The starting design was a 63-residue minibinder that sat against a ParE-like toxin domain-containing protein of a type II bacterial toxin-antitoxin system, from unclassified Candidatus Riflebacteria. Nothing was measured experimentally; all structures and binding effects were predicted by computation.

Target sequence: MNSEVVVELTKLAERDLKALWKISSEVIEHLKILRNNPEKGHPLSGSLQGARSLEFSLKGSGQYRAVYVYIIKDSNVTVFMVGPHENFYKQAQKRAGLVKDLITQAREEQAKKPQKKKRQ

Starting design: MNSSSVSLEEFLERAMRAFRAFMRENGGSLEAFRSFLDSDDDDDDGESKLMLNLGYKALLREQ

Co-folded model of the target and the binder:
């Protein structure tokens, strides 16, 4: 049974890769990690709660982040932003509205985890 | 139709098709390809450079 996660790019993430065209192949190799490890990125907070940030370094280019939403029920990762770390969260917050339904769904999935029934 | 996202697989397939089309139009010349990537323009043609460079590298990985 193949349970690998499908990784998708929004149009805005594609436009980010257009701006980063020289390094886009290396960026995509890092995004492929999410097929087998969709929770690798750090959970975000505040208005971005439900999204995750995958951080990585590229030789000779510095540090980058990819912001995504992982929906367990759909086995889907949707990347909606890629860029260098500078001013990253302000830009991600502006984009969060475009993936609001996915972010809301991810929050709801986390709220339904079995741990809510612990009696400690 | 709201297919506003594309899978990495579909995206890479698009890029590989773009590179193959460029090579057909340019007689298989890698020199023409590299000259295109190195072209001195401040105009935004990053979509073509993205797809061609990504397509080339994706094909190298597949052999």
């Amino acid at each position: 049974m193949n349970s690998e996660v499908v990784v998708e790019l929004t149009k805005l993430a594609e436009r980010d890769l257009k701006a980063l065209w020289k390094i886009s192949s290396e960026v995509i190799e890092h995004l492929k990690i999410l097929r087998n490890n969709p929770e690798k990125g750090h959970p975000l907070s505040g208005s971005l709660q439900g999204a995750r940030s995958l951080e990585f370094s590229l030789k000779g280019s510095g540090q980058y982040r990819a912001v995504y939403v992982y929906i367990i029920k759909d086995s889907n990762v949707t990347v909606f932003m890629v860029g260098p770390h500078e001013n990253f969260y302000k830009q991600a917050q502006k984009r969060a509205g475009l993936v609001k339904d996915l972010i809301t769904q991810a929050r709801e999935e986390q709220a339904k985890k079995p741990q809510k029934k612990k009696r400690q | 139709m709201n297919s506003s996202s594309v899978s990495l697989e579909e995206f890479l397939e698009r890029a590989m098709r773009a590179f193959r089309a460029f090579m057909r139009e340019n007689g298989g010349s890698l020199e023409a390809f590299r000259s295109f990537l190195d072209s001195d323009d401040d105009d935004d043609d990053g979509e073509s450079k993205l797809m061609l460079n990504l397509g080339y590298k994706a094909l190298l990985r597949e052999q």

The binder's N-terminal segment ran along a target strand, where V6 and L8 made backbone hydrogen bonds with target L9 and V7, respectively. In the binder's first helix, F11 rested on target L9, E14 and L17, and L12 on target I28. Binder L37, from the second helix, joined K49, L50 and N53, from the third, around target W21. Farther along, binder L54, K57 and R61 met target S25, and R61 formed a salt bridge with target E29. This design served as the first lead.

The first candidate combined L8M, L50S and N53A. Binder L8 had touched target V7, L9, L31 and K32, L50 had covered target L17, K18 and W21, and N53 had hydrogen-bonded to the backbone of target W21. Predicted binding trailed far behind that of the starting design. M8 kept the leucine's contacts, but S50 no longer reached target L17, A53 lost the hydrogen bond, and K49 came off target W21. New polar contacts formed elsewhere, so the thinner packing around target L17 and W21 was the likeliest cause, although no swap was isolated.

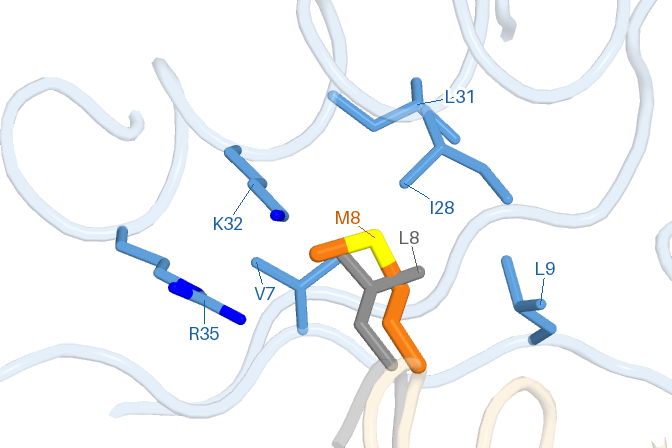
The L8M swap near target V7, L9, L31 and K32, with the old side chain in gray, the new one in orange and target residues in blue. Only one of the repeated predictions is pictured each time, with dashes for its possible hydrogen bonds; the description keeps to bonds found in a majority of the models.

The next candidate carried L12K and R14K in the first helix, where L12 had contacted target I28 and R14 had formed a salt bridge with target E14. The pair was predicted to destabilize the complex and was dropped. Neither lysine found a steady partner, and binder F11 lost touch with target L17. A charged side chain probably made a poor substitute for leucine against a nonpolar isoleucine, though the lost salt bridge may also have mattered.

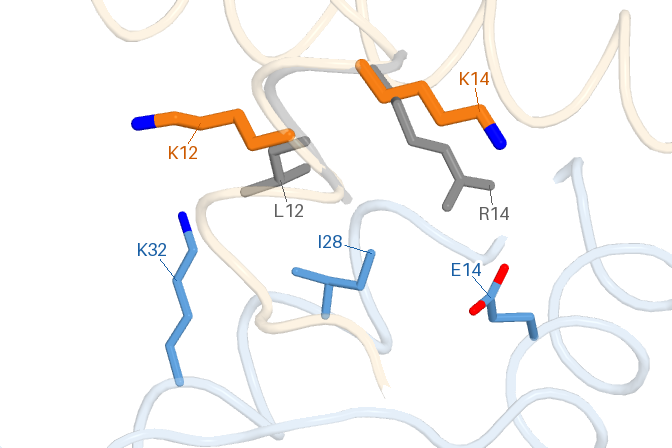
The L12K and R14K swaps with target E14, I28 and K32.

S5R and G46I followed. In the N-terminal loop, S5 had hydrogen-bonded to target E8, while G46 in the third helix had only grazed target K18 and W21. With these swaps, the binder's modelled hold on the target tightened, and this candidate became the current lead. R5 formed a salt bridge with target E8, lay against target T10 and T78, and hydrogen-bonded to the latter. I46 packed against target K18 and W21. Both the charge pairing and the added nonpolar bulk plausibly helped, but their shares could not be separated.

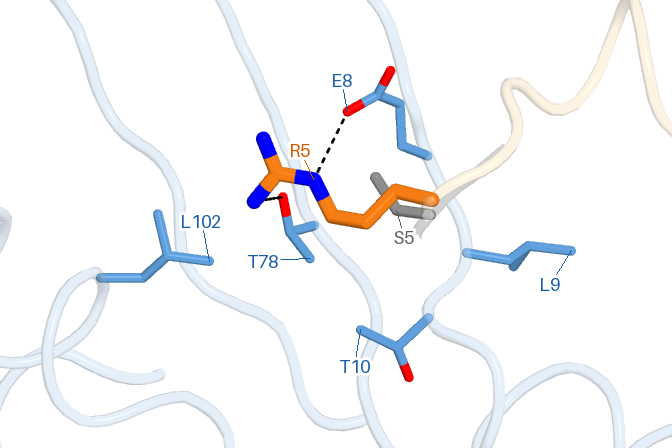
The S5R swap with target E8, T10 and T78.

On that background came L8I, D45N and E47A. L8 had occupied the patch formed by target V7, L9, L31 and K32; in the third helix, D45 had no steady contact and E47 leaned on target K18. The combination was classed as affinity-enhancing in the prediction and became the current lead. I8 kept the backbone hydrogen bond but gave up target L31, N45 stayed out of contact, and A47 only brushed target K18. Binder D41 gained a hydrogen bond to target W21 and N2 reached target K11, while R14 lost its salt bridge and I46 left target W21. The binder may have settled a little differently, but these mixed changes offered no single explanation.

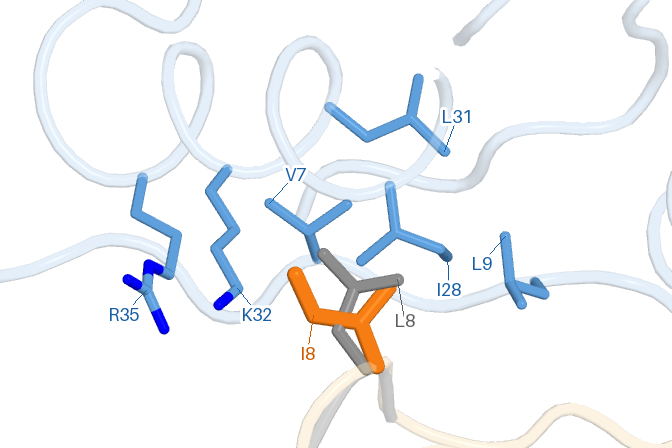
The L8I swap with target V7, L9, L31 and K32.

Another candidate joined V6P, S48L and K57Q. V6 had bonded to the backbone of target L9 and touched target E14, S48 had no steady partner, and K57 lay against target S25. In the model, the variant behaved as a binder equivalent to the current lead, which was retained. P6 and Q57 preserved the old contacts, and L48 made none. Proline probably fitted because its carbonyl can still accept a backbone hydrogen bond. Binder R5 also reached target L9 and R14 regained its salt bridge, without evident benefit.

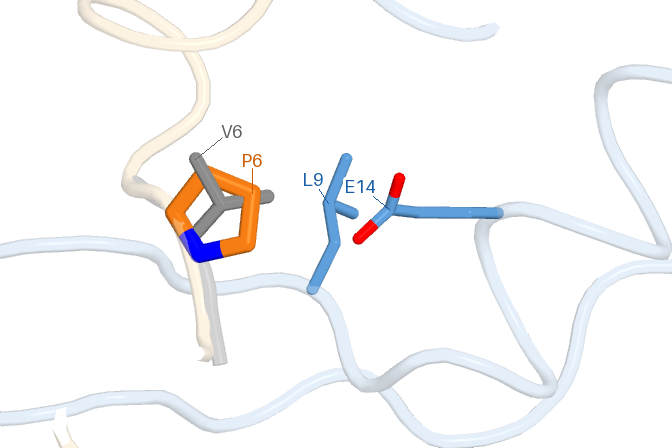
The V6P swap with target L9 and E14.

V6P was then combined with S4D and E25A. Near V6 and its bond to the target strand, S4 had lightly touched target L9, T10 and K11; binder E25, in the first helix, had no steady contact. Computed binding resembled that of the current lead. P6 again kept the valine's contacts, D4 merely skimmed the target, and A25 stayed clear of it. Binder N2 lost its contact with target K11, apparently at little cost.

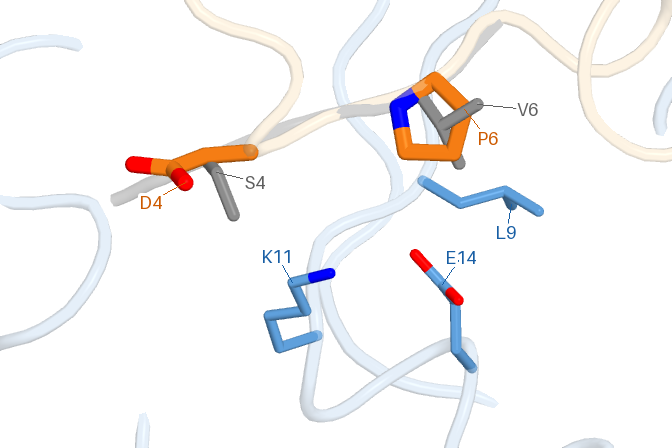
The V6P and S4D swaps with target L9, K11 and E14.

The following candidate held only S4D and V6P, altering the same loop positions beside target L9. The pair left the predicted stability of the complex essentially unchanged. P6 maintained the backbone bond and D4 remained peripheral, while R5 gained target L9 and N2 lost target K11. Comparison with the preceding candidate suggested that E25A had made little difference.

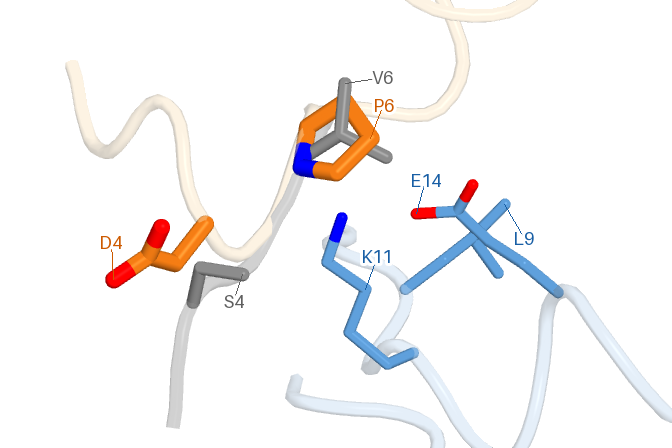
Binder swaps V6P and S4D beside target L9, K11 and E14.

S3P and V6P placed two prolines in the loop, one at a serine with no steady contact and one at the valine paired with target L9. The binder's expected hold on the target was about the same. P3 found no partner, P6 kept the existing contacts, and R5 and N2 shifted as before. Any stiffening of the loop seemed to bring no net advantage.

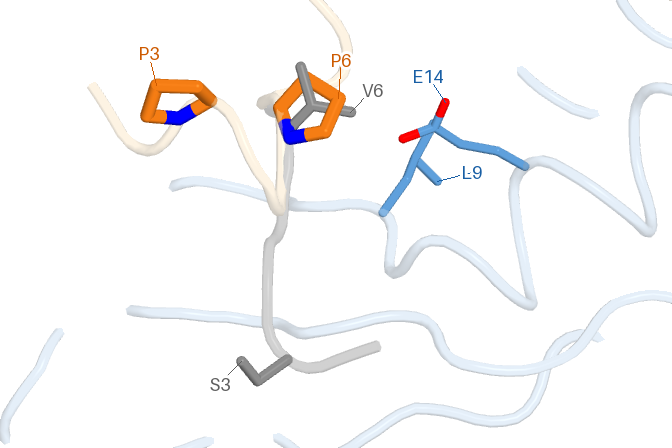
The V6P and S3P swaps with target L9 and E14.

S4D was next paired with K57Q, changing a serine that skirted target L9, T10 and K11 and a lysine that rested on target S25. The prediction classed this candidate as affinity-neutral. D4 stayed in glancing contact, Q57 still met target S25, and N2 came away from target K11. The packing at binder position 57 apparently did not need a positive charge.

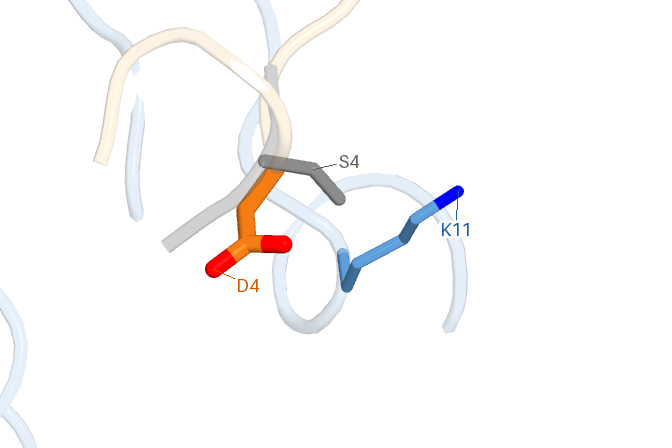
The S4D swap with target K11.

A further candidate combined S4D, at the edge of the interface near target K11, with S48L, at a third-helix position lacking steady contact. It behaved computationally as the equal of the current lead. Here D4 formed a backbone hydrogen bond with target K11, while N2 lost that residue and I8 exchanged target L9 for target L31. L48 remained unengaged. The gains and losses may have cancelled, or each may have been minor.

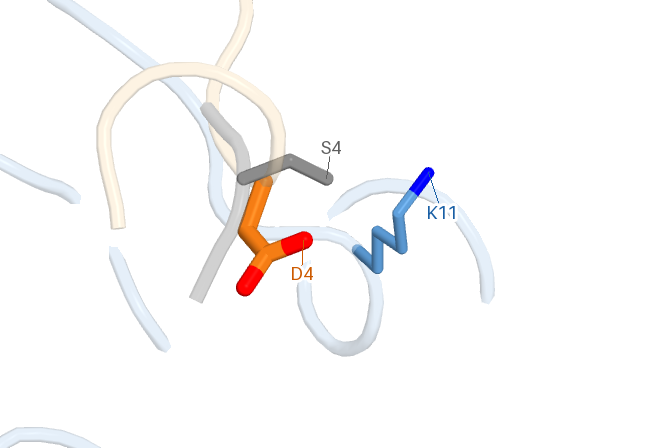
Binder swap S4D beside target K11.

I8P, F11W and I46Y were tried together. I8 had bonded to the backbone of target V7 and packed against target V7, L9 and K32; F11 had covered target L9, E14 and L17; and I46 had touched target K18. Predicted binding fell far short of that of the current lead. The binder could not be placed reliably on the target, so no new contacts could be assigned. Proline lacks the amide hydrogen that position 8 probably donated to the target strand, and the larger aromatic rings may have crowded their sites, but any of the three swaps could have been responsible.

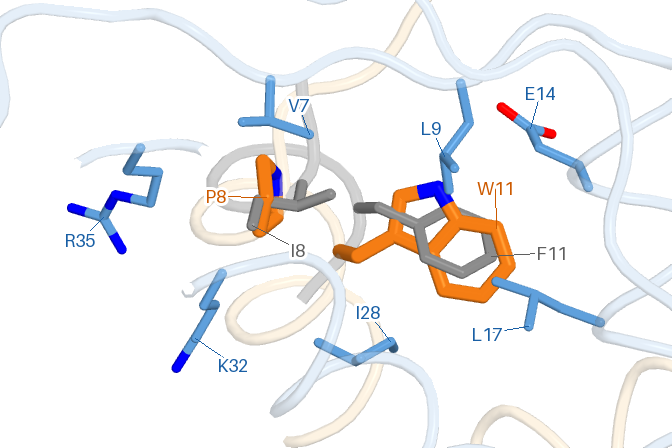
The F11W and I8P swaps with target V7, L9, E14, L17 and K32.

The next candidate carried M1S and S4D. The terminal M1 had lain against target L98, and S4 had brushed target L9, T10 and K11. These swaps left the modelled complex about as stable as before. S1 made no steady contact, N2 lost target K11, and D4 stayed marginal, which suggested that the tip of the binder contributed little.

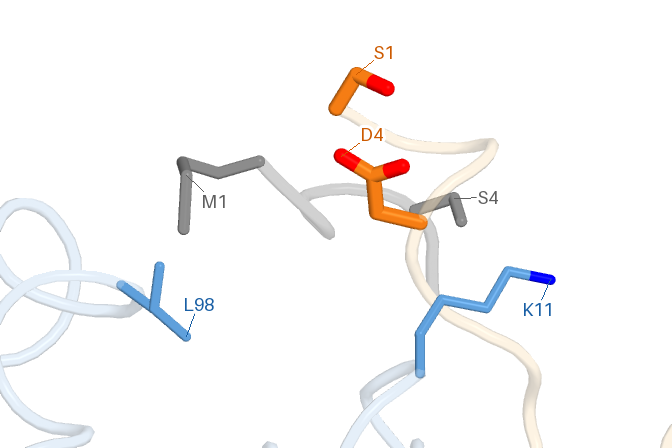
The S4D and M1S swaps with target K11 and L98.

V6R, S7Y and E9W changed the junction of the loop and first helix. Binder V6 had contacted target L9 and E14, S7 had grazed target V6, V7 and E8, and E9 had formed a salt bridge with target R35. With these swaps, the predicted hold on the target loosened, and the current lead stood. R6 kept the backbone bond and added a salt bridge to target E14, Y7 met target V6, and W9 lay against target K32 and R35. The added contacts did not explain the decline. Loss of the charge pair with target R35, or the cost of fitting bulky side chains beside the strand, may have outweighed them.

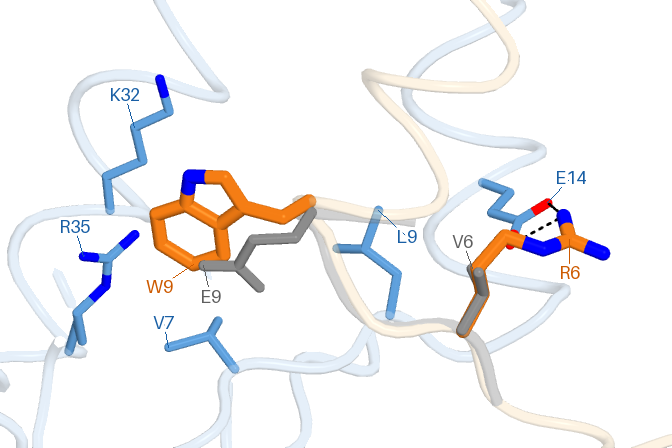
The V6R and E9W swaps with target L9, E14, K32 and R35.

V6P and K57Q were then tested as a pair, replacing the valine at target L9 and E14 and the lysine at target S25. The computed effect was affinity-neutral. Both new residues reproduced the old contacts, and R5 additionally touched target L9. This matched the earlier candidate that also included S48L, implying that the leucine had added little there.

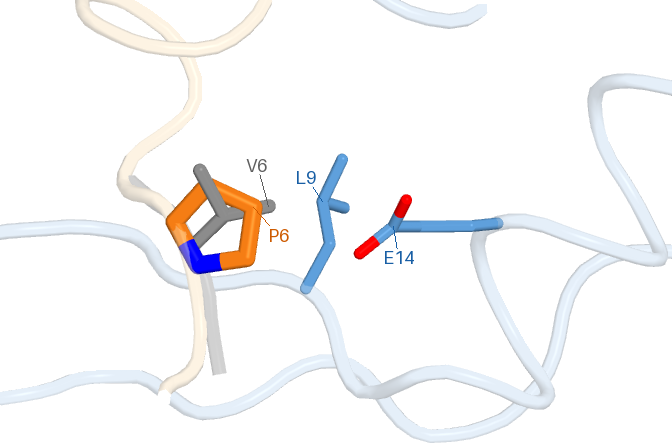
Binder swap V6P beside target L9 and E14.

L37I and I46L exchanged isomeric side chains in the second and third helices, where L37 had contacted target W21 and I46 target K18. The variant was predicted to behave much like the current lead. Each new residue kept the same partner, suggesting that these sites accepted either branching pattern in a nonpolar side chain of this size.

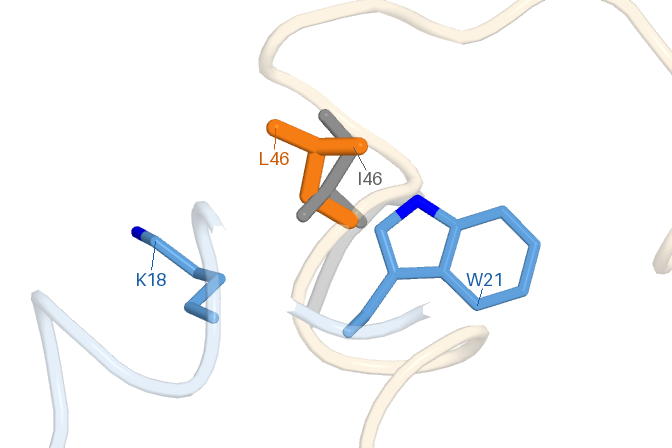
The I46L swap with target K18 and W21.

Another candidate brought together M1Q, V6P and A47G. M1 had touched target L98, V6 had met target L9 and E14, and A47 had only just reached target K18. Expected binding resembled that of the current lead. Q1 and N2 lost their steady contacts, while P6 and G47 acted like their predecessors. Binder R5 gained target L9, R14 paired again with target E14, and I46 returned to target W21. These gains were presumably small, or offset by the losses and by glycine's low helix propensity.

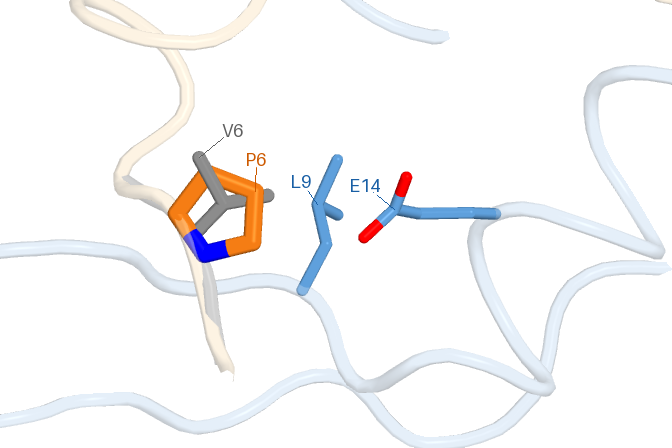
The V6P swap next to target L9 and E14.

S48L and K57Q altered the third helix, where S48 had no steady partner and K57 bordered target S25. The pair was predicted to leave the complex effectively unchanged. L48 did not engage the target and Q57 kept the lysine's contact, consistent with the tolerance seen earlier at both positions.

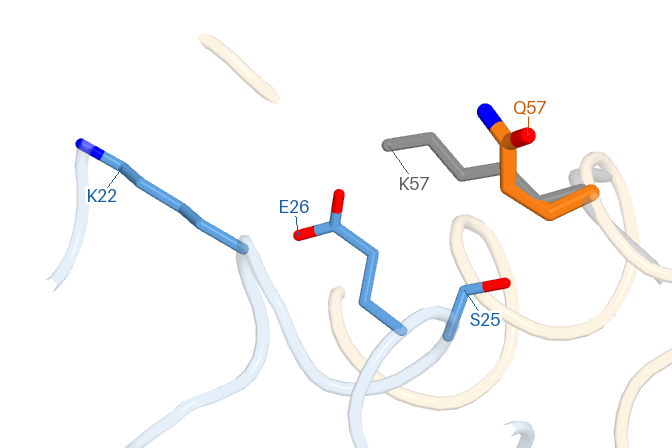
The K57Q swap with target K22, S25 and E26.

The best design overall was therefore the lead carrying S5R, L8I, D45N, G46I and E47A. It was predicted to bind better than the starting design, and its interface was modelled with confidence.

Final design: MNSSRVSIEEFLERAMRAFRAFMRENGGSLEAFRSFLDSDDDDDNIASKLMLNLGYKALLREQ

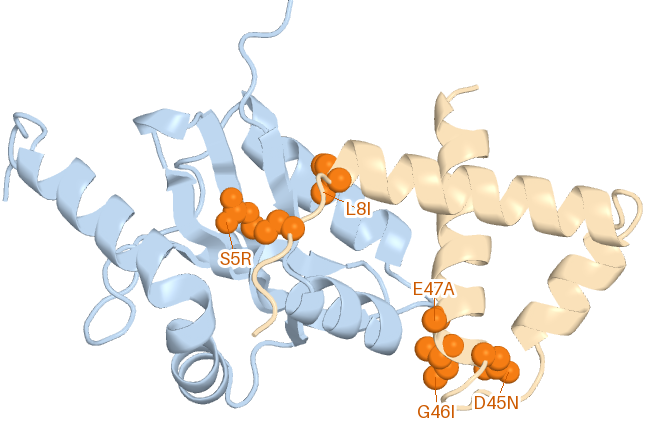
The whole final complex, with the target in pale blue, the binder in pale orange and side chains that differ from the start as orange spheres.

Taken together, the predictions favored a binder that paired with the target strand through the backbone at positions 6 and 8, with valine or proline at 6 and an aliphatic residue such as isoleucine at 8. Beside them, nonpolar F11 and L12 covered target L9, L17 and I28. A second cluster surrounded target K18 and W21, using leucine or isoleucine at binder positions 37 and 46, leucine at 50, and hydrogen bonds from D41 and N53. The favored design also matched charges, setting binder R5 against target E8, binder E9 against target R35 and binder R61 against target E29.

The swaps tried at binder positions 1, 3, 4, 25, 48 and 57 made little predicted difference. The disfavored changes were all seen in combination, so each is only a suspect: small residues at 50 and 53 alongside methionine at 8, lysines at 12 and 14, proline at 8 with larger aromatics at 11 and 46, and bulky residues at 6, 7 and 9. The predictions favored keeping the strand pairing and both nonpolar clusters intact over simply adding contacts.